# Side-chain substitutions in a minibinder against an archaeal phosphoesterase

The target was a phosphoesterase from Euryarchaeota, or possibly one domain of it.

Target sequence: MKIGLIADTHSNLPALKAVLDVIDVDQILCAGDIVGYYPYPKEVIETVKRHKIISIRGNHDVAVLTGDTSWFNPIAASAIEWTRDNISQSGMKFLEKLPAQLMFEDVTIVHGSPHDPNEYVYPTTSPAKLEKFLDQVSKKVLVLGHTHVQWSFELGGRKIINPGAVGQPRDGNPKAAYAIFDTKSEEFTMHRIEYDVEETASKTLEVGLPQHMARRLFFGL

Starting 66-residue minibinder: MKYTADELVKLIVEAKVSGDEELNYVAYVIYQEHHGEDEALGDEVDRQLDRLADDPNSPMAKVVRR

Predicted complex (target, then binder):
Amino acid sequence: MKIGLIADTHSNLPALKAVLDVIDVDQILCAGDIVGYYPYPKEVIETVKRHKIISIRGNHDVAVLTGDTSWFNPIAASAIEWTRDNISQSGMKFLEKLPAQLMFEDVTIVHGSPHDPNEYVYPTTSPAKLEKFLDQVSKKVLVLGHTHVQWSFELGGRKIINPGAVGQPRDGNPKAAYAIFDTKSEEFTMHRIEYDVEETASKTLEVGLPQHMARRLFFGL
Amino acid sequence: MKYTADELVKLIVEAKVSGDEELNYVAYVIYQEHHGEDEALGDEVDRQLDRLADDPNSPMAKVVRR
Repeated sequence: MKIGLIADTHSNLPALKAVLDVIDVDQILCAGDIVGYYPYPKEVIETVKRHKIISIRGNHDVAVLTGDTSWFNPIAASAIEWTRDNISQSGMKFLEKLPAQLMFEDVTIVHGSPHDPNEYVYPTTSPAKLEKFLDQVSKKVLVLGHTHVQWSFELGGRKIINPGAVGQPRDGNPKAAYAIFDTKSEEFTMHRIEYDVEETASKTLEVGLPQHMARRLFFGL
Repeated sequence: MKYTADELVKLIVEAKVSGDEELNYVAYVIYQEHHGEDEALGDEVDRQLDRLADDPNSPMAKVVRR
């Protein structure tokens, strides 16, 4: 079966729509951070529901639920607070039901690392530490997000895949990121798709969110 | 390797101007790691990049324009 892998959609509806228009898979899994940052929390949640995307929660999703932004920089905190004021009651109930991690087919999905949803796991993390993460899960494939950087690591038949961010790429490429894993071949492919960055950026400014959040989308910052 | 804010900004700008996707990726990964370890350094880099994006004589202004 072909599994679509996404992460960090961050309420960026134009980016999510662009991915969904082209992705051709049997099931989509999301490594969390469905909301936070961008100004379409209602619409992204409805889109996730409508496309039957299976998701975990990320650190922004938790902060929207709890109202605790003490771990976030002021820009991210203001976006979480805005999101709490603009998400629907049904959206809050949807986030409440998300698990912290899940397993599907050959895949374990976490947000940060197997032990800590807030841990940043970069592509420069030592191979020994990456092997330890793989040893802590029962599935051959570990999917994670959180860094907004698209990367992978392979050790024998075991893999770590970060599909990158749909909603806020931070690897210098402004295109929305996703991956496809094929359970039959055990191979994966990494993908980038253009979306209307200006539409998201303009709406971000319109609703009074910080200019830096809008501007960074053009750089993949 | 350890970078200052000025060095990170230069690295990002040079990579972006080059049009080389691999160099751009590496520059941004280095920046993200430094930001994760030192928020004040990352905030200073962000401020410098914002100023360059607003400068019509800067190569970064072309990336933002629409």

The site on the target combined a helical stretch, carrying H212, R215, F218 and F219, with loops bearing Y122 to T124, V149, Q150, R170 to G172, and L221. All structures and binding effects described here came from computation rather than measurement. Each variant was compared with its parent sequence, the best design up to that point.

## 1. M60→S

In the starting binder, M60 in helix 4 rested against the target's F219. Serine here ranked lower, and the variant could not be placed reliably on the target. A short, polar side chain probably could not cover the aromatic ring as methionine had.

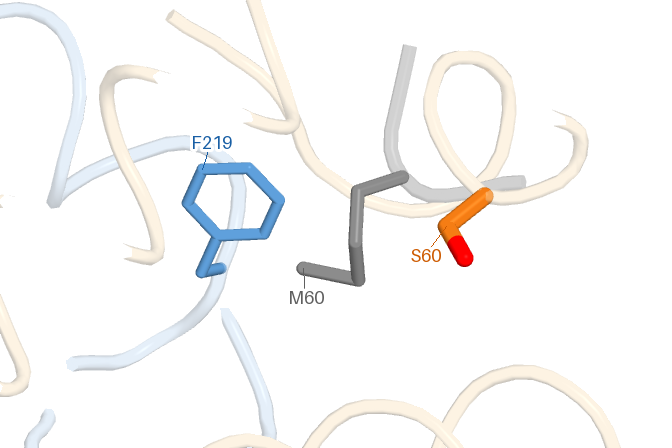
M60→S overlaid on the parent's pose near target F219, with the old side chain gray, the new one orange and target residues blue. In every panel, a dashed line is a polar contact in that particular model; the text counts only contacts that most of the models share.

## 2. D54→N

The binder's D54, in helix 3, formed a salt bridge with target R215. With asparagine, the modelled interaction got weaker, and no dependable binding arrangement emerged. Asparagine is close to aspartate in size but neutral, which suggests that the charge mattered.

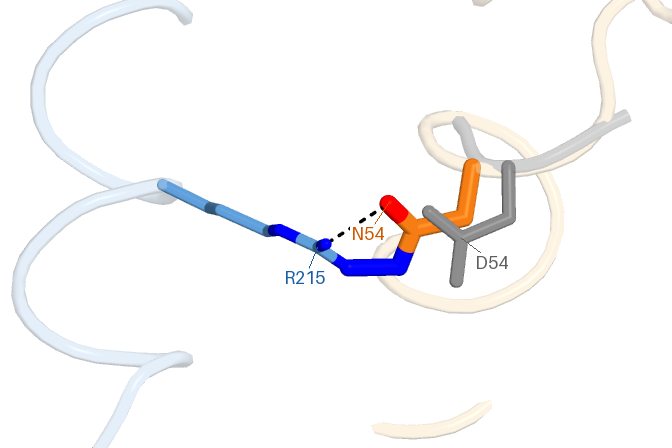
D54→N beside target R215.

## 3. R66→A

R66, in the loop at the binder's end, had no consistent partner on the target. The alanine variant ranked lower, and its placement was uncertain. The contacts did not explain this result.

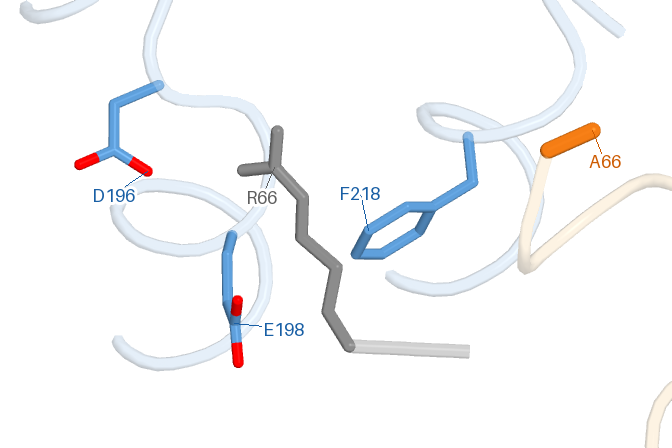
R66→A overlaid on the parent's pose, with target D196, E198 and F218.

## 4. K16→Q and Y28→L

K16 in binder helix 1 hydrogen-bonded to the backbone of target G172 and F219 and leaned against F219. Y28 in helix 2 lay across target D171, G172, G220 and L221. Together the substitutions ranked lower, with no reliable pose. Losing the lysine's hydrogen bonds may have contributed, but the two effects could not be separated.

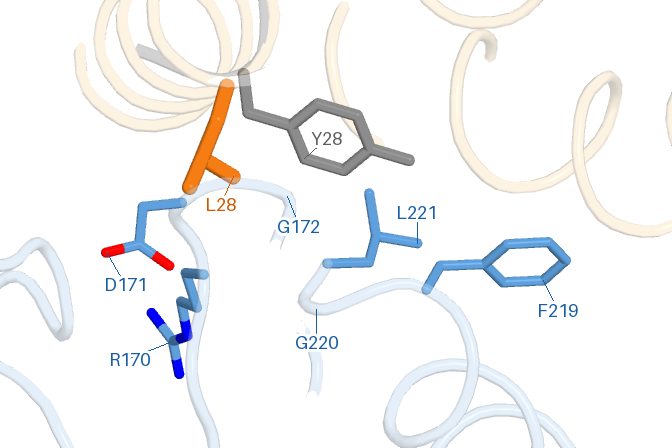
Y28→L overlaid on the parent's pose, with target R170 to G172 and F219 to L221.

## 5. V63→F

V63 in binder helix 4 made no persistent target contact. Phenylalanine ranked higher than the starting design, and this variant became the parent sequence. The new ring reached target F219, and the added hydrophobic contact apparently outweighed the loss of binder K16's hydrogen bond to that residue's backbone.

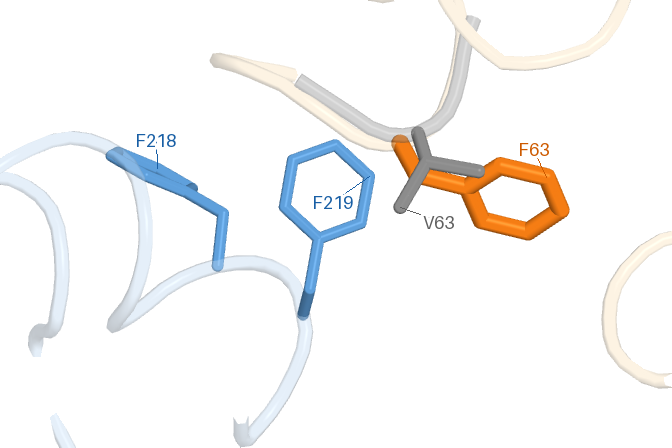
V63→F beside target F218 and F219.

## 6. Y28→A

Alanine replaced the helix 2 tyrosine that touched target D171, G172, G220 and L221. The modelled interaction got much stronger, and the substitution was carried forward.

A28 touched only D171, but binder I12 now met target L221, and K16 regained its hydrogen bond and packing with target F219. Binder N24 lost its hydrogen bond to target G172, and L49 lost contact with L221. The bulky tyrosine had perhaps kept helix 1 from settling against the target. A residue can touch many neighbors and still fit poorly.

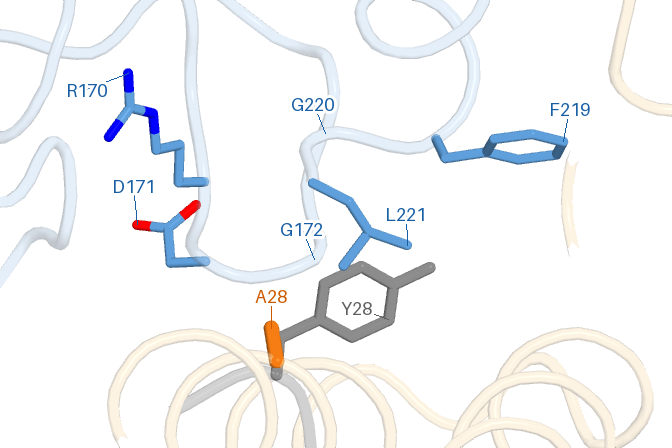
Y28→A with target R170 to G172 and F219 to L221.

## 7. K16→L

Binder K16 donated hydrogen bonds to the backbone of target G172 and F219 while lying against F219. Leucine ranked far lower and was not kept. It touched target L221, and contacts shifted elsewhere: binder I12 and F63 lost their packing, while K62 gained a salt bridge to target E198. Such gains probably could not replace the hydrogen bonds, which a leucine side chain cannot make.

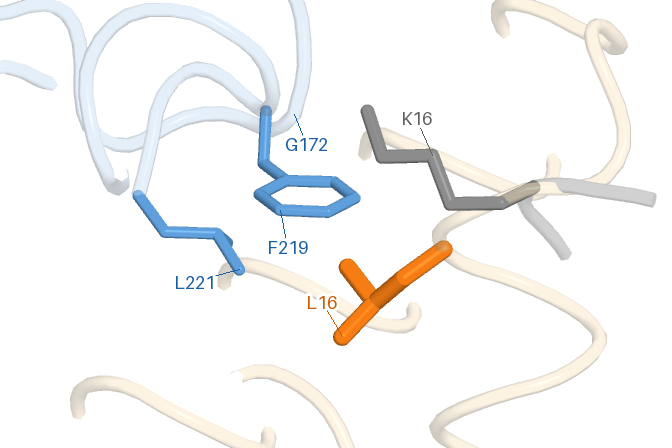
K16→L with target G172, F219 and L221.

## 8. H35→R and F63→V

H35 in binder helix 2 had no regular target partner, whereas F63 touched target F219. The double substitution ranked higher and became the parent sequence.

R35 also lacked a steady contact, but the restored V63 now met both F218 and F219. Packing against target R215 passed from binder D50 to A53. Valine may have fitted better once position 28 was small, or arginine may have helped indirectly, but neither could be credited alone.

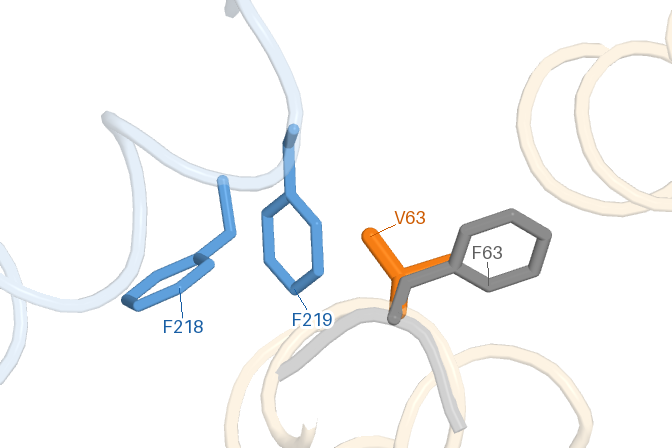
F63→V beside target F218 and F219.

## 9. E33→N

E33 in binder helix 2 lay against target Y122 and T124 and hydrogen-bonded to T124. Asparagine made the modelled interaction much weaker. N33 kept the hydrogen bond but lost the packing, so glutamate's longer reach, and perhaps its charge, seemed to matter.

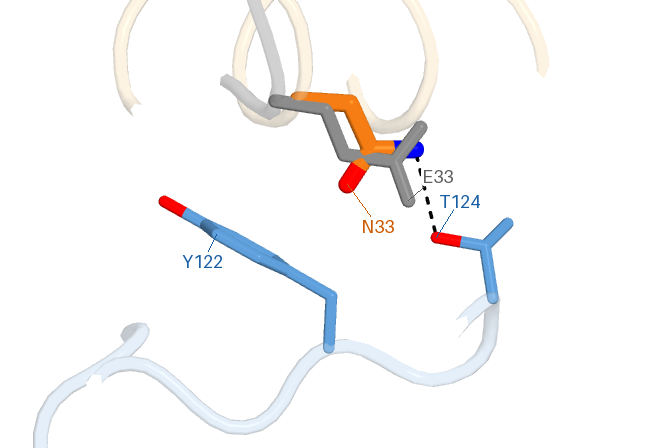
E33→N with target Y122 and T124.

## 10. M60→Y

Tyrosine took the place of binder M60, a neighbor of target F219. This variant ranked far lower and gave no trustworthy pose. Together with the serine result, this suggested a need for a flexible, nonpolar side chain, with serine too small and tyrosine too bulky or rigid.

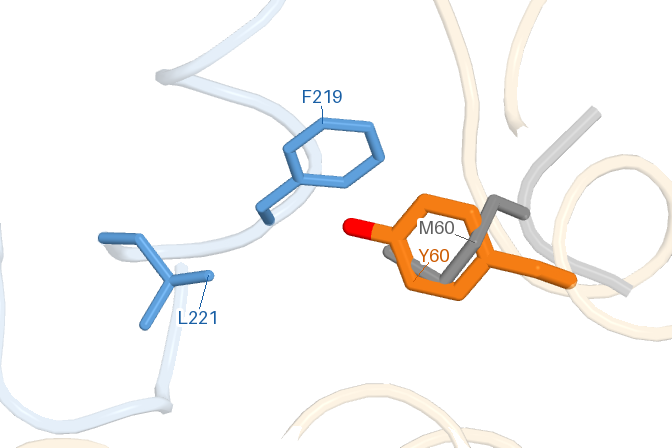
M60→Y overlaid on the parent's pose, with target F219 and L221.

## 11. E39→D

E39 in binder helix 3 only grazed target N73. Shortening it to aspartate left the ranking essentially unchanged, so the parent sequence stayed. D39 had no lasting target contact, suggesting that the original one had contributed little.

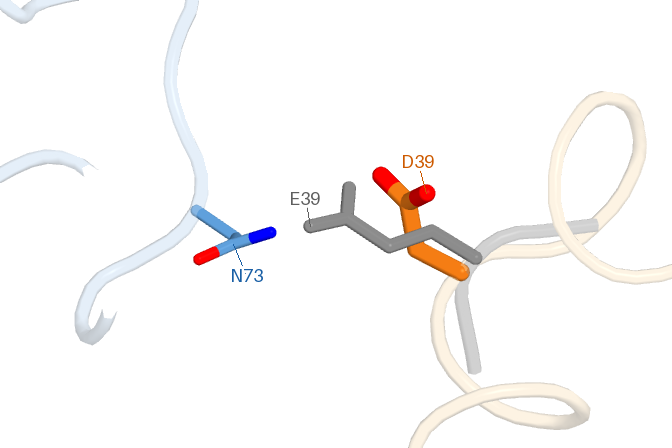
E39→D near target N73.

## 12. E39→H

The same glutamate, at the fringe of target N73, was changed to histidine. The variant ranked about level with the parent and was not adopted. H39 found no steady partner, and binder R35 came near the like-charged target R216 without an evident net cost. Position 39 apparently did not need a negative charge.

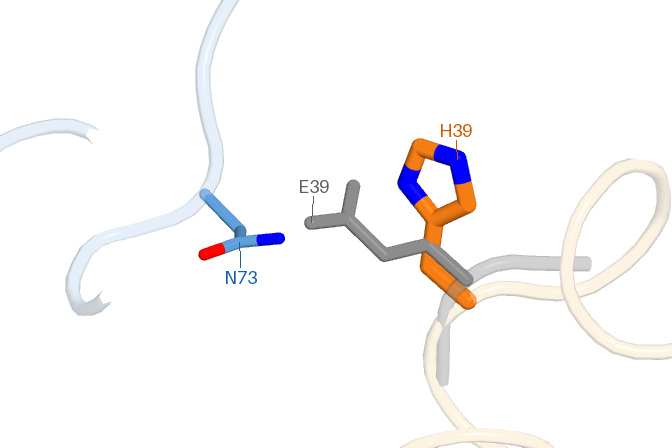
E39→H near target N73.

## 13. V63→M

Binder V63 sat against target F218 and F219. With methionine, the modelled interaction was about as strong as before, and valine stayed. M63 touched only F219, so this position seemed to tolerate some variation in hydrophobic shape.

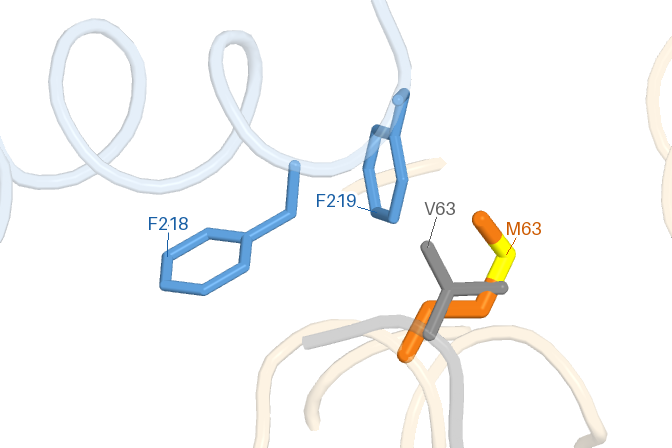
V63→M beside target F218 and F219.

## 14. N24→S and Q32→W

In binder helix 2, N24 touched target G172. Q32 nestled against target Y122 and R170, hydrogen-bonding to the backbone of R170 and, through its own backbone, to Y122. The pair of substitutions ranked lower.

S24 still touched G172, and W32 kept glutamine's contacts while adding target L221. However, binder V29, Y31 and E33 lost their packing against target P123, L221 and Y122, respectively. The large indole may have displaced its neighbors, although serine's part was not isolated.

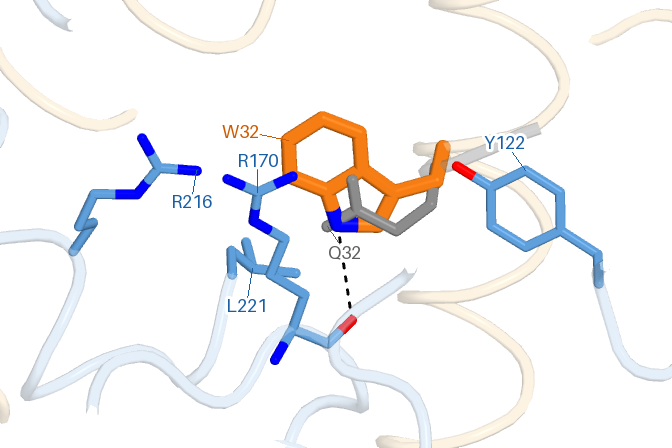
Q32→W with target Y122, R170, R216 and L221.

## 15. A53→I and V63→I

A53 in binder helix 3 contacted target R215, and V63 contacted target F218 and F219. Isoleucine at both positions made little difference to the ranking, and the parent was retained. I53 added contact with F219, while I63 kept valine's partners. There appeared to be room for the extra bulk, but no net benefit from it.

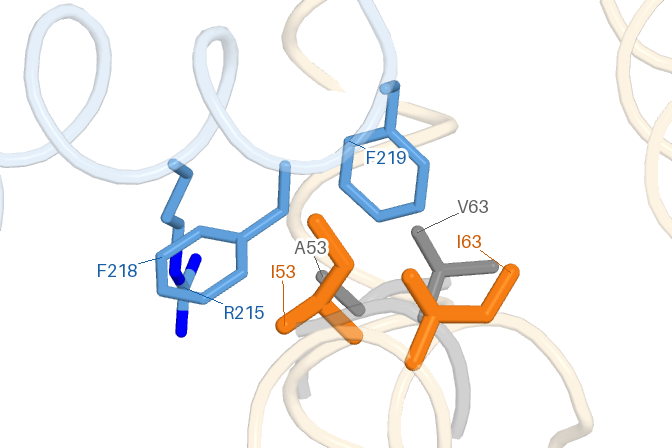
A53→I and V63→I with target R215, F218 and F219.

## 16. E33→K and D54→I

Binder E33 engaged target Y122 and T124, while D54 paired with target R215. Replacing both left the modelled interaction far weaker. K33 and I54 only brushed those partners. Binder D50 also lost its salt bridge to R215, and N24 and Y31 lost packing contacts. Both substitutions plausibly hurt, given the earlier single changes at these positions, but their shares were unknown.

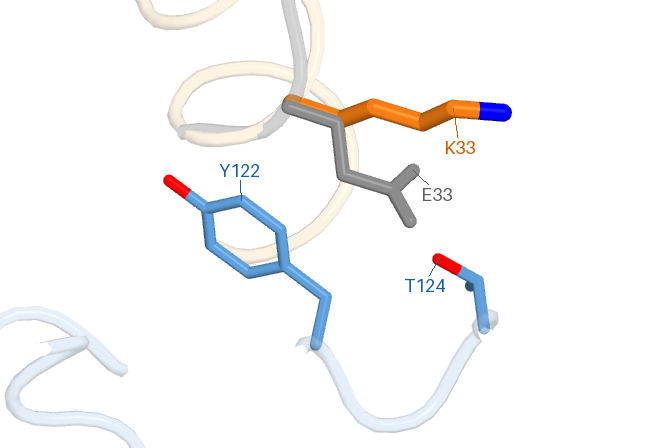
E33→K with target Y122 and T124.

## The best design and what the target wants

Variant 8 was the best overall and ranked far higher than the start. It carried Y28→A and H35→R, with position 63 back at valine.

Final sequence: MKYTADELVKLIVEAKVSGDEELNYVAAVIYQEHRGEDEALGDEVDRQLDRLADDPNSPMAKVVRR

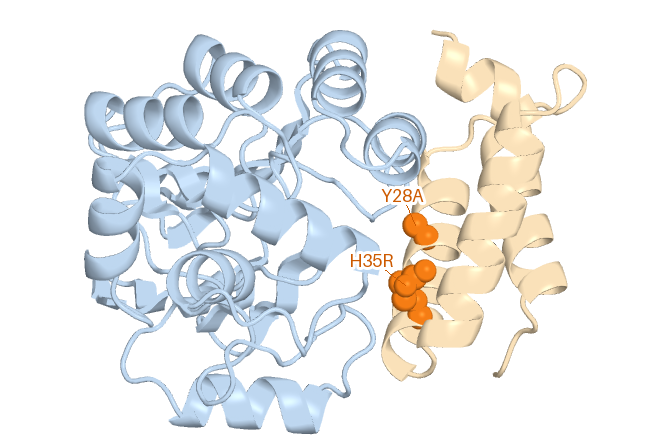
The final complex, with the target pale blue, the binder pale orange and the side chains that differ from the start as orange spheres.

Against the target's loops, the predictions favored a small residue at binder position 28 and a lysine at 16 that could reach the backbone of target G172 and F219. They also favored glutamate at 33, spanning target Y122 and T124. Binder I12, Y25, V29, Y31 and Q32 completed this surface, though none was varied alone.

Along the target's helical stretch, the predictions favored an acidic residue at binder position 54, facing target R215, with binder D46 and D50 hydrogen-bonding to target H212 nearby. Target F218 and F219 were covered by nonpolar side chains from binder M60, V63 and V64. Methionine was preferred at 60, whereas 63 accepted several hydrophobic shapes and peripheral position 39 tolerated both replacements.

The predictions argued against removing the charges at binder positions 16, 33 and 54, putting serine or tyrosine at 60, or trimming R66 to alanine. They also disfavored a large aromatic ring at 28 and, less certainly, at 32.